The target is the bacterial hydrogenase maturation factor HypA.

Target sequence: MHEMGIAMQIAEIAAAAIPADMAGKRVERVRLRVGRLSAVVSASLRFCFDVVARDTPLANAVLDIEEIPVTAVCDDCGHQWTADQPHFICPRCNGGAVRILSGRELEVTAIEIEE

Starting minibinder sequence: NPDLDLPMILILEIGSPIEEIEVILEARRAGHEFLEKIAEESLKLLEEKGIEFELISKDYSYKGGKNIVTFSILVKKSDVRRAVNYIKEVAKAN

The predicted pose of the binder on its target:
Amino acid sequence: MHEMGIAMQIAEIAAAAIPADMAGKRVERVRLRVGRLSAVVSASLRFCFDVVARDTPLANAVLDIEEIPVTAVCDDCGHQWTADQPHFICPRCNGGAVRILSGRELEVTAIEIEE
Amino acid sequence: NPDLDLPMILILEIGSPIEEIEVILEARRAGHEFLEKIAEESLKLLEEKGIEFELISKDYSYKGGKNIVTFSILVKKSDVRRAVNYIKEVAKAN
Repeated sequence: MHEMGIAMQIAEIAAAAIPADMAGKRVERVRLRVGRLSAVVSASLRFCFDVVARDTPLANAVLDIEEIPVTAVCDDCGHQWTADQPHFICPRCNGGAVRILSGRELEVTAIEIEE
Repeated sequence: NPDLDLPMILILEIGSPIEEIEVILEARRAGHEFLEKIAEESLKLLEEKGIEFELISKDYSYKGGKNIVTFSILVKKSDVRRAVNYIKEVAKAN
């Protein structure tokens, strides 16, 4: 259900990106950035996208998913690091002033169309 | 005169004024040098017509019994249609 709603939004954004002079063309690939904190299972998203893309210019388009790691910065000491888990303590100063810089992405970045 | 195929793939970055055109030149009986000539003539024509572009890759491959030259350029979104048409003109003239 969660991935189905996301897949519908992706399909709407991708279809809207098709130039008017290419309206009859099929989209071959949709490029996504998906952060590790987005709570999206890529396999489920691909399945849902295939369902919502049927009978549209997006049918059989490949989802090209770039997974974005979690990165954080400490507002107290300025240290930046890549986190394996959402662990909100600075590894340099042990402070709690941690701000997440990446890992929540869920974006359509590009489409590819054969001319 | 040969069966020259010219698939082009447009990579349309959302929110960007710059687009990528991937040009794939392939022919059944043409050698690498012929396809490279078409690629070079295409880029030269774009320069002559005042289209600003950046060549970001050019590759050679061999697949399905065909020589293939692939090149990719970045152009302003407003120039994409002109660029595609000029590349097609070069291919047609050869």

None of these binders has been made or assayed, so every structure and binding effect is a computed prediction.

What happens when binder methionine 8 is changed to arginine, leucine 10 to glutamate and isoleucine 11 to histidine?

Prediction: Predicted affinity decreases sharply, and the starting design remains the parent, the best design so far. In the parent, these first-strand residues lie along a target strand: Met8 and Leu10 form backbone hydrogen bonds with target Glu115 and Ile113, respectively. Leu10 also rests against target Met22 and Glu115, and Ile11 against target Glu112. The mutant cannot be placed reliably on the target. A glutamate beside these hydrophobic and acidic residues is a plausible cause, but no mutation is isolated.

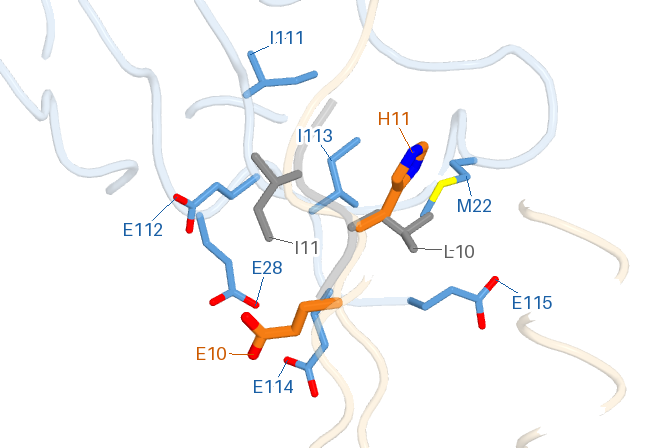
Leucine 10 to glutamate and isoleucine 11 to histidine, overlaid on the parent's pose, with old side chains gray, new ones orange and target residues, including Met22, Glu112 and Glu115, blue. Throughout, dashed lines are the polar contacts of just the one model drawn; the description keeps to bonds found in a majority of the models.

How does the binder respond to proline 7 to lysine, leucine 12 to phenylalanine and arginine 29 to serine?

Prediction: Predicted affinity increases, and this design becomes the parent. Lys7 lies against target Glu114, which proline only grazed. Phe12 keeps leucine's contacts with target Pro19, Ile111 and Ile113, including the backbone hydrogen bond to Ile111, and also reaches Met22. Binder loop position 29 has no lasting target contact either way. Elsewhere, binder Met8 and Lys88 settle against target Glu115, and binder Arg81 gains a hydrogen bond to the backbone of target Asp21. This comparison cannot credit any single mutation.

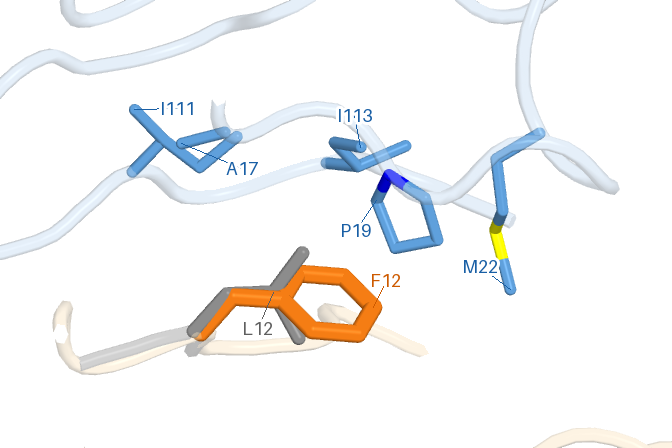
Leucine 12 to phenylalanine, with target Ala17, Pro19, Met22, Ile111 and Ile113.

What if binder phenylalanine 12 is returned to leucine on its own?

Prediction: Predicted affinity is about the same, and the parent keeps Phe12. Leucine gives up target Met22 but still touches Pro19, Ile111 and Ile113; some binder contacts with target Asp21 and Glu115 also lapse. Either side chain appears to suit this hydrophobic patch, which suggests that the preceding gain owes more to Lys7 or Ser29. Of those, only Lys7 touches the target.

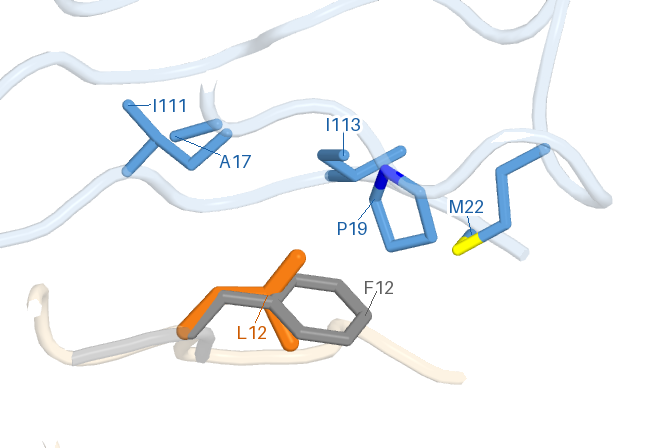
Phenylalanine 12 to leucine, beside target Pro19, Met22, Ile111 and Ile113.

What is the effect of changing binder isoleucine 11 to serine?

Prediction: The mutation decreases predicted affinity and is dropped. Ile11 rests against target Glu112, whereas serine only brushes Ala110, Ile111 and Glu112. Contacts shift elsewhere too: binder Lys7 gains a salt bridge to target Glu28, while binder Met8 and Lys88 pack less against target Glu115. Isoleucine probably helps by covering the nonpolar part of the glutamate side chain and by favoring a strand conformation.

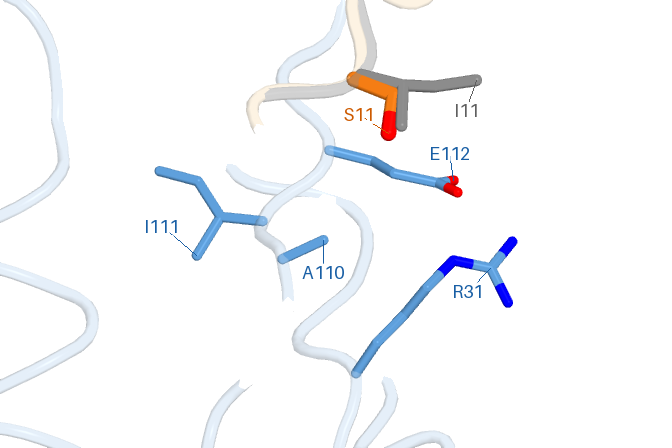
Isoleucine 11 to serine, with target Arg31, Ala110, Ile111 and Glu112.

How does a design with valine 84 to asparagine, in the binder's second helix, compare with the parent?

Prediction: Predicted affinity decreases, so Val84 stays. Both side chains sit against target Glu115, and the contacts do not explain the difference. Asparagine may cost more to shield from water, or may sit less comfortably in the helix.

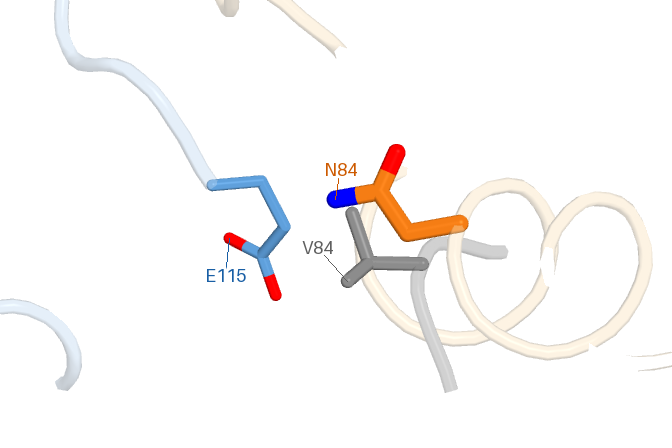
Valine 84 to asparagine, next to target Glu115.

Farther along that helix, what does lysine 88 to arginine do?

Prediction: There is little change in predicted affinity, and Lys88 is retained. Arginine preserves the salt bridge to target Glu115, though it loses lysine's close packing against that residue. Either positive side chain seems able to serve here.

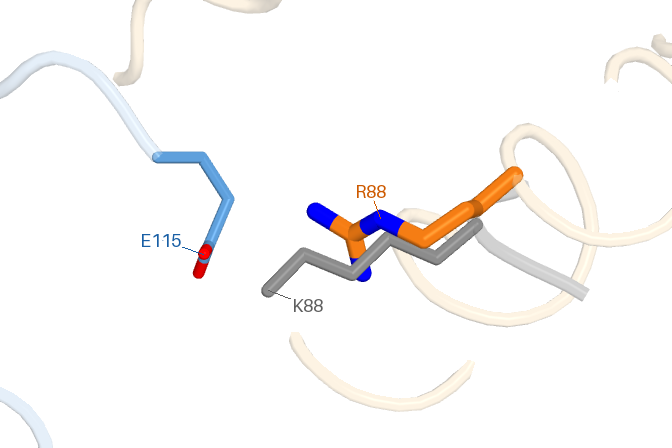
Lysine 88 to arginine, next to target Glu115.

What follows from changing binder valine 80 to tyrosine?

Prediction: Predicted affinity increases, making this design the new parent. Val80, in the second helix, only grazes target Met22, while the longer tyrosine forms a hydrogen bond with target Asp21. Binder Arg81 loses its hydrogen bond to the backbone of that aspartate but keeps its salt bridge. The likely benefit is a side chain with both the reach and the polar group to engage this target loop.

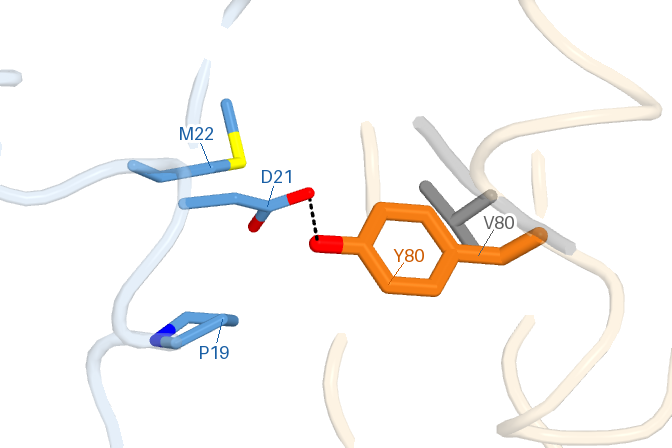
Valine 80 to tyrosine, with target Pro19, Asp21 and Met22.

What happens when binder lysine 7 to arginine, tyrosine 80 to valine and arginine 82 to glutamate are combined?

Prediction: A large decrease in predicted affinity leaves the parent in place. Arg7 forms salt bridges with target Glu28 and Glu114, but target Asp21 loses both the hydrogen bond from binder Tyr80 and the salt bridge from binder Arg81. Position 82 has no lasting target contact as either residue, though its charge reversal could disturb the neighboring arginine. Releasing Asp21 may outweigh the new salt bridges, but the individual effects cannot be separated.

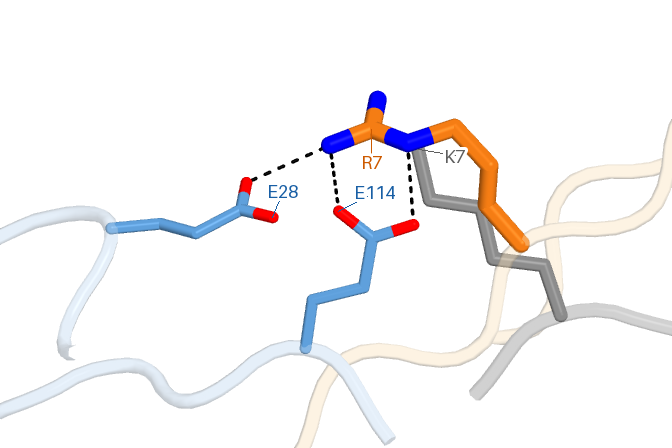
Lysine 7 to arginine, with target Glu28 and Glu114.

How does the binder fare with phenylalanine 12 to asparagine, isoleucine 14 to methionine and arginine 81 to aspartate?

Prediction: Predicted affinity decreases greatly, and none of the mutations is kept. In the parent, Phe12 covers the hydrophobic patch, Ile14 nestles against target Ala17, Val108 and Thr109, and Arg81 forms salt bridges with target Asp21 and Glu115. The mutant has no trustworthy bound structure, so its contacts are unknown. A polar residue on the patch and a negative charge facing acidic residues are both plausible liabilities.

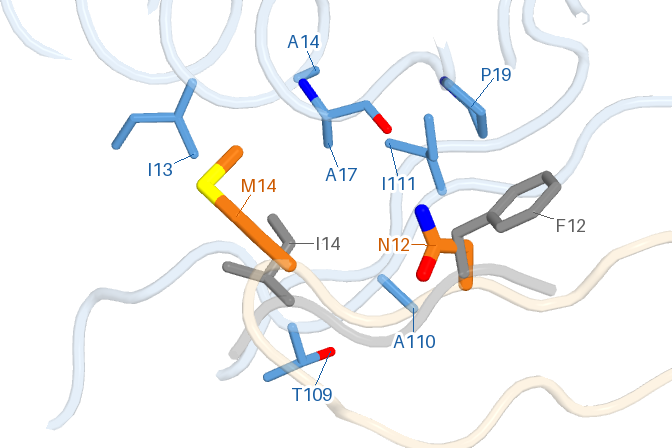
Phenylalanine 12 to asparagine and isoleucine 14 to methionine, overlaid on the parent's pose near target Ala17, Pro19, Thr109 and Ile111.

What does binder arginine 81 to asparagine do alone?

Prediction: It decreases predicted affinity, and Arg81 stays. Asparagine can hydrogen bond to target Asp21, but the salt bridges to target Asp21 and Glu115 are gone. A short, neutral side chain apparently cannot replace a long, positive one between these carboxylates.

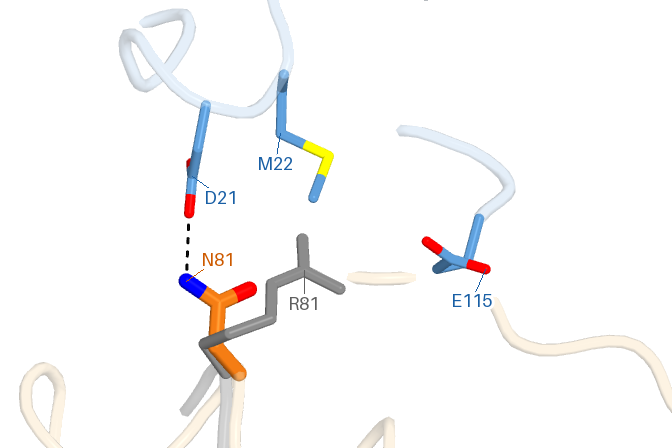
Arginine 81 to asparagine, with target Asp21, Met22 and Glu115.

What results from binder isoleucine 11 to lysine, phenylalanine 12 to tyrosine and arginine 81 to leucine?

Prediction: Predicted affinity decreases steeply, and the design is set aside. Lys11 still lies against target Glu112 but brings its positive charge near target Arg31. Tyr12 keeps most of phenylalanine's contacts, losing target Met22. Leu81 touches target Asp21 but cannot form salt bridges, and binder Tyr80 loses its hydrogen bond there. Removing Arg81 probably contributes, given the asparagine result, and charge repulsion may add to the cost.

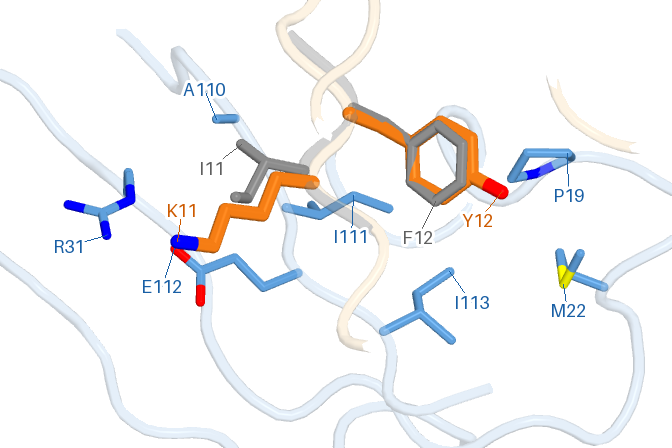
Phenylalanine 12 to tyrosine and isoleucine 11 to lysine, with target Pro19, Met22, Arg31, Ile111, Glu112 and Ile113.

How does binder phenylalanine 12 to methionine compare with the parent?

Prediction: Predicted affinity decreases, so Phe12 remains. Methionine keeps target Pro19 and Ile111, including the backbone hydrogen bond, but loses Met22 and Ile113. Binder Ile9 and Leu10 also slip away from target Glu112 and Glu115, respectively. Leucine was tolerated earlier without Met22, so the loss of Ile113, or methionine's greater flexibility, is the likelier cause.

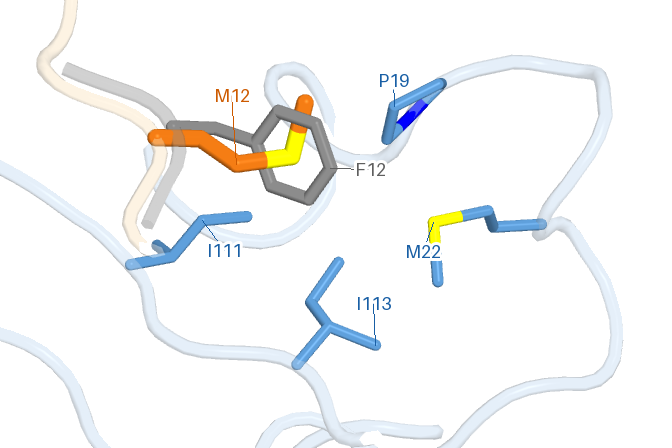
Phenylalanine 12 to methionine, beside target Pro19, Met22, Ile111 and Ile113.

What if binder alanine 91 is changed to valine?

Prediction: Predicted affinity is essentially unchanged, and the mutation is not carried forward. Neither residue makes a persistent target contact from this part of the second helix, so the added bulk presumably has nothing to engage.

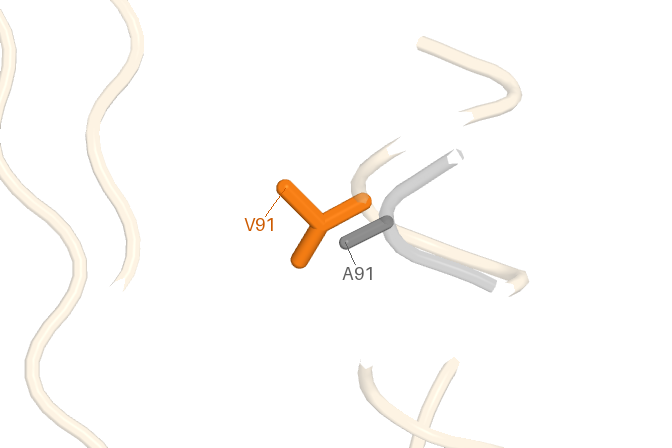
Alanine 91 to valine, with no target residue near enough to draw.

What is the combined effect of binder leucine 10 to isoleucine, isoleucine 14 to tryptophan and valine 84 to arginine?

Prediction: Together they decrease predicted affinity sharply, and the parent stands. Ile10 keeps target Met22 and the backbone bond to Ile113 but loses Glu115. Trp14 retains isoleucine's contacts and spreads onto target Ile13, Ala110 and Ile111. Arg84 forms salt bridges with target Asp21 and Glu115, while binder Arg81 loses its own to Glu115. The arginines may compete, or the tryptophan may crowd the site. The cause is unresolved, but added contacts do not guarantee stronger predicted binding.

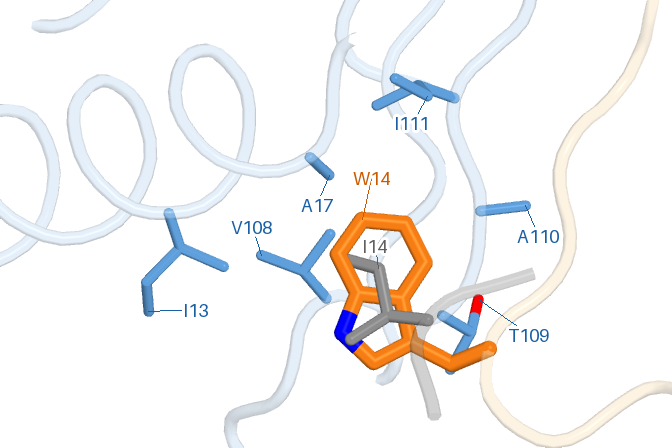
Isoleucine 14 to tryptophan, with target Ile13, Ala17 and Val108 through Ile111.

How does the binder respond to serine 78 to glutamate?

Prediction: Predicted affinity holds roughly steady, and the parent keeps Ser78. This second-helix position has no stable contact with the target before or after, which probably explains why a new negative charge is tolerated.

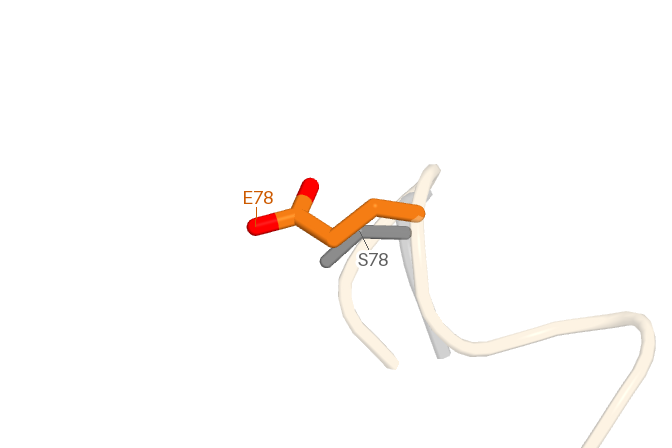
Serine 78 to glutamate, with no target residue within drawing range.

What happens with binder phenylalanine 12 to tyrosine, glutamate 13 to isoleucine and glutamate 22 to arginine?

Prediction: Predicted affinity decreases, and the mutations are discarded. Tyr12 keeps target Pro19 and Ile111 and gains Ala17, but loses Met22 and Ile113. Binder position 13 only skims target Thr109 and Ala110 either way. Arg22, on the binder's second strand, forms a salt bridge with target Glu112 but also approaches the positive target Arg31. Poorer coverage of the hydrophobic patch or charge repulsion could be responsible.

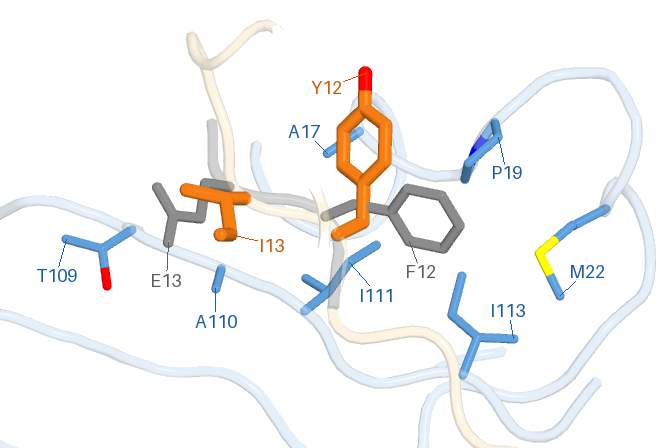
Phenylalanine 12 to tyrosine and glutamate 13 to isoleucine, with target Ala17, Pro19, Met22, Thr109, Ala110, Ile111 and Ile113.

What does isoleucine 14 to alanine do in the loop after the binder's first strand?

Prediction: This single mutation decreases predicted affinity greatly, so Ile14 is kept. Alanine maintains the backbone hydrogen bond and contact with target Thr109 but no longer reaches Ala17 or Val108. Isoleucine's nonpolar bulk, spanning the target's helix and strand, therefore seems to be an important anchor.

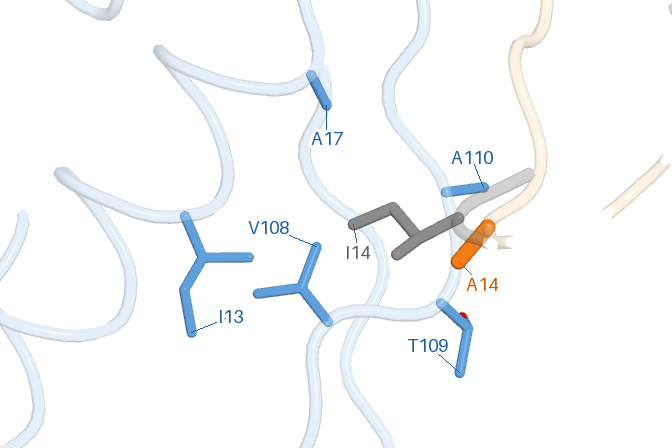
Isoleucine 14 to alanine, with target Ile13, Ala17, Val108, Thr109 and Ala110.

What is the effect of binder leucine 10 to proline?

Prediction: There is a large decrease in predicted affinity, and Leu10 stays. Proline still touches target Glu115 and keeps a backbone hydrogen bond with Ile113, but loses Met22. Binder Lys88 also stops packing against target Glu115. Proline has a constrained backbone and no amide hydrogen, so it probably strains the strand as well as removing a hydrophobic contact.

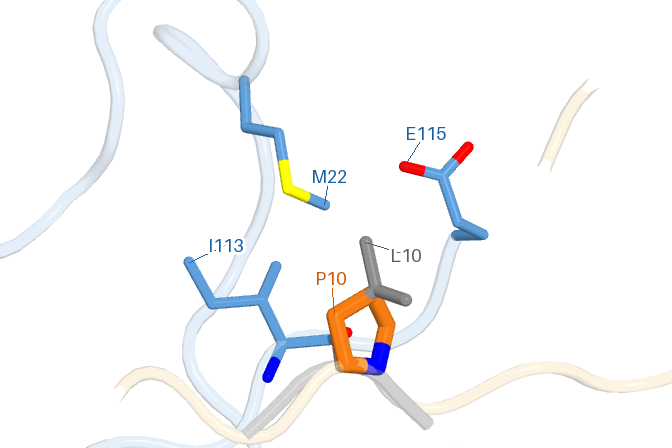
Leucine 10 to proline, with target Met22, Ile113 and Glu115.

The best design overall is the one that introduces valine 80 to tyrosine on top of proline 7 to lysine, leucine 12 to phenylalanine and arginine 29 to serine. Its predicted affinity is far higher than that of the starting design, and its interface is modelled with confidence.

Final sequence: NPDLDLKMILIFEIGSPIEEIEVILEARSAGHEFLEKIAEESLKLLEEKGIEFELISKDYSYKGGKNIVTFSILVKKSDYRRAVNYIKEVAKAN

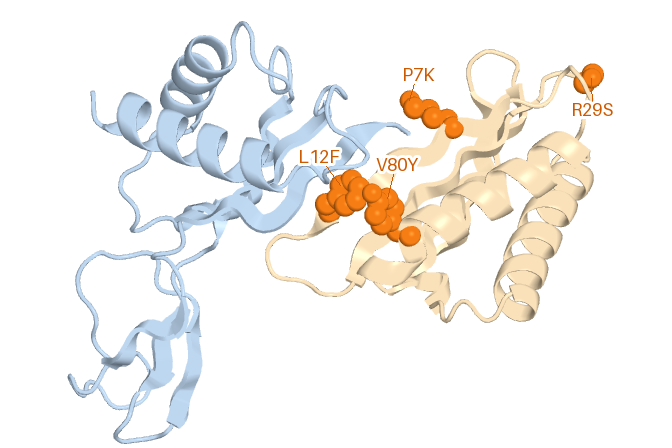
The whole final complex, with the target pale blue, the binder pale orange and side chains that differ from the start as orange spheres.

Against HypA, the predictions favor a binder whose first strand and following loop pair with the target backbone from Thr109 to Glu115, through binder positions 8, 10, 12 and 14. Substantial nonpolar side chains support this pairing: leucine at 10 against target Met22, isoleucine at 11 against target Glu112, phenylalanine or leucine at 12 over target Pro19, Ile111 and Ile113, and isoleucine at 14 against target Ala17 and Val108. Binder Lys7 fits beside target Glu114, though its benefit is not isolated.

On the binder's second helix, the predictions favor side chains that complement the acidic target residues Asp21 and Glu115: tyrosine at 80 for a hydrogen bond, arginine at 81 for salt bridges to both, and lysine or arginine at 88, with nonpolar valine at 84. They disfavor proline at 10, small residues at 11 or 14, methionine at 12, and asparagine at 81 or 84. Positive charge near target Arg31 is also suspect, although it appears only alongside other mutations. The changes at binder positions 78 and 91, away from the interface, bring no predicted gain.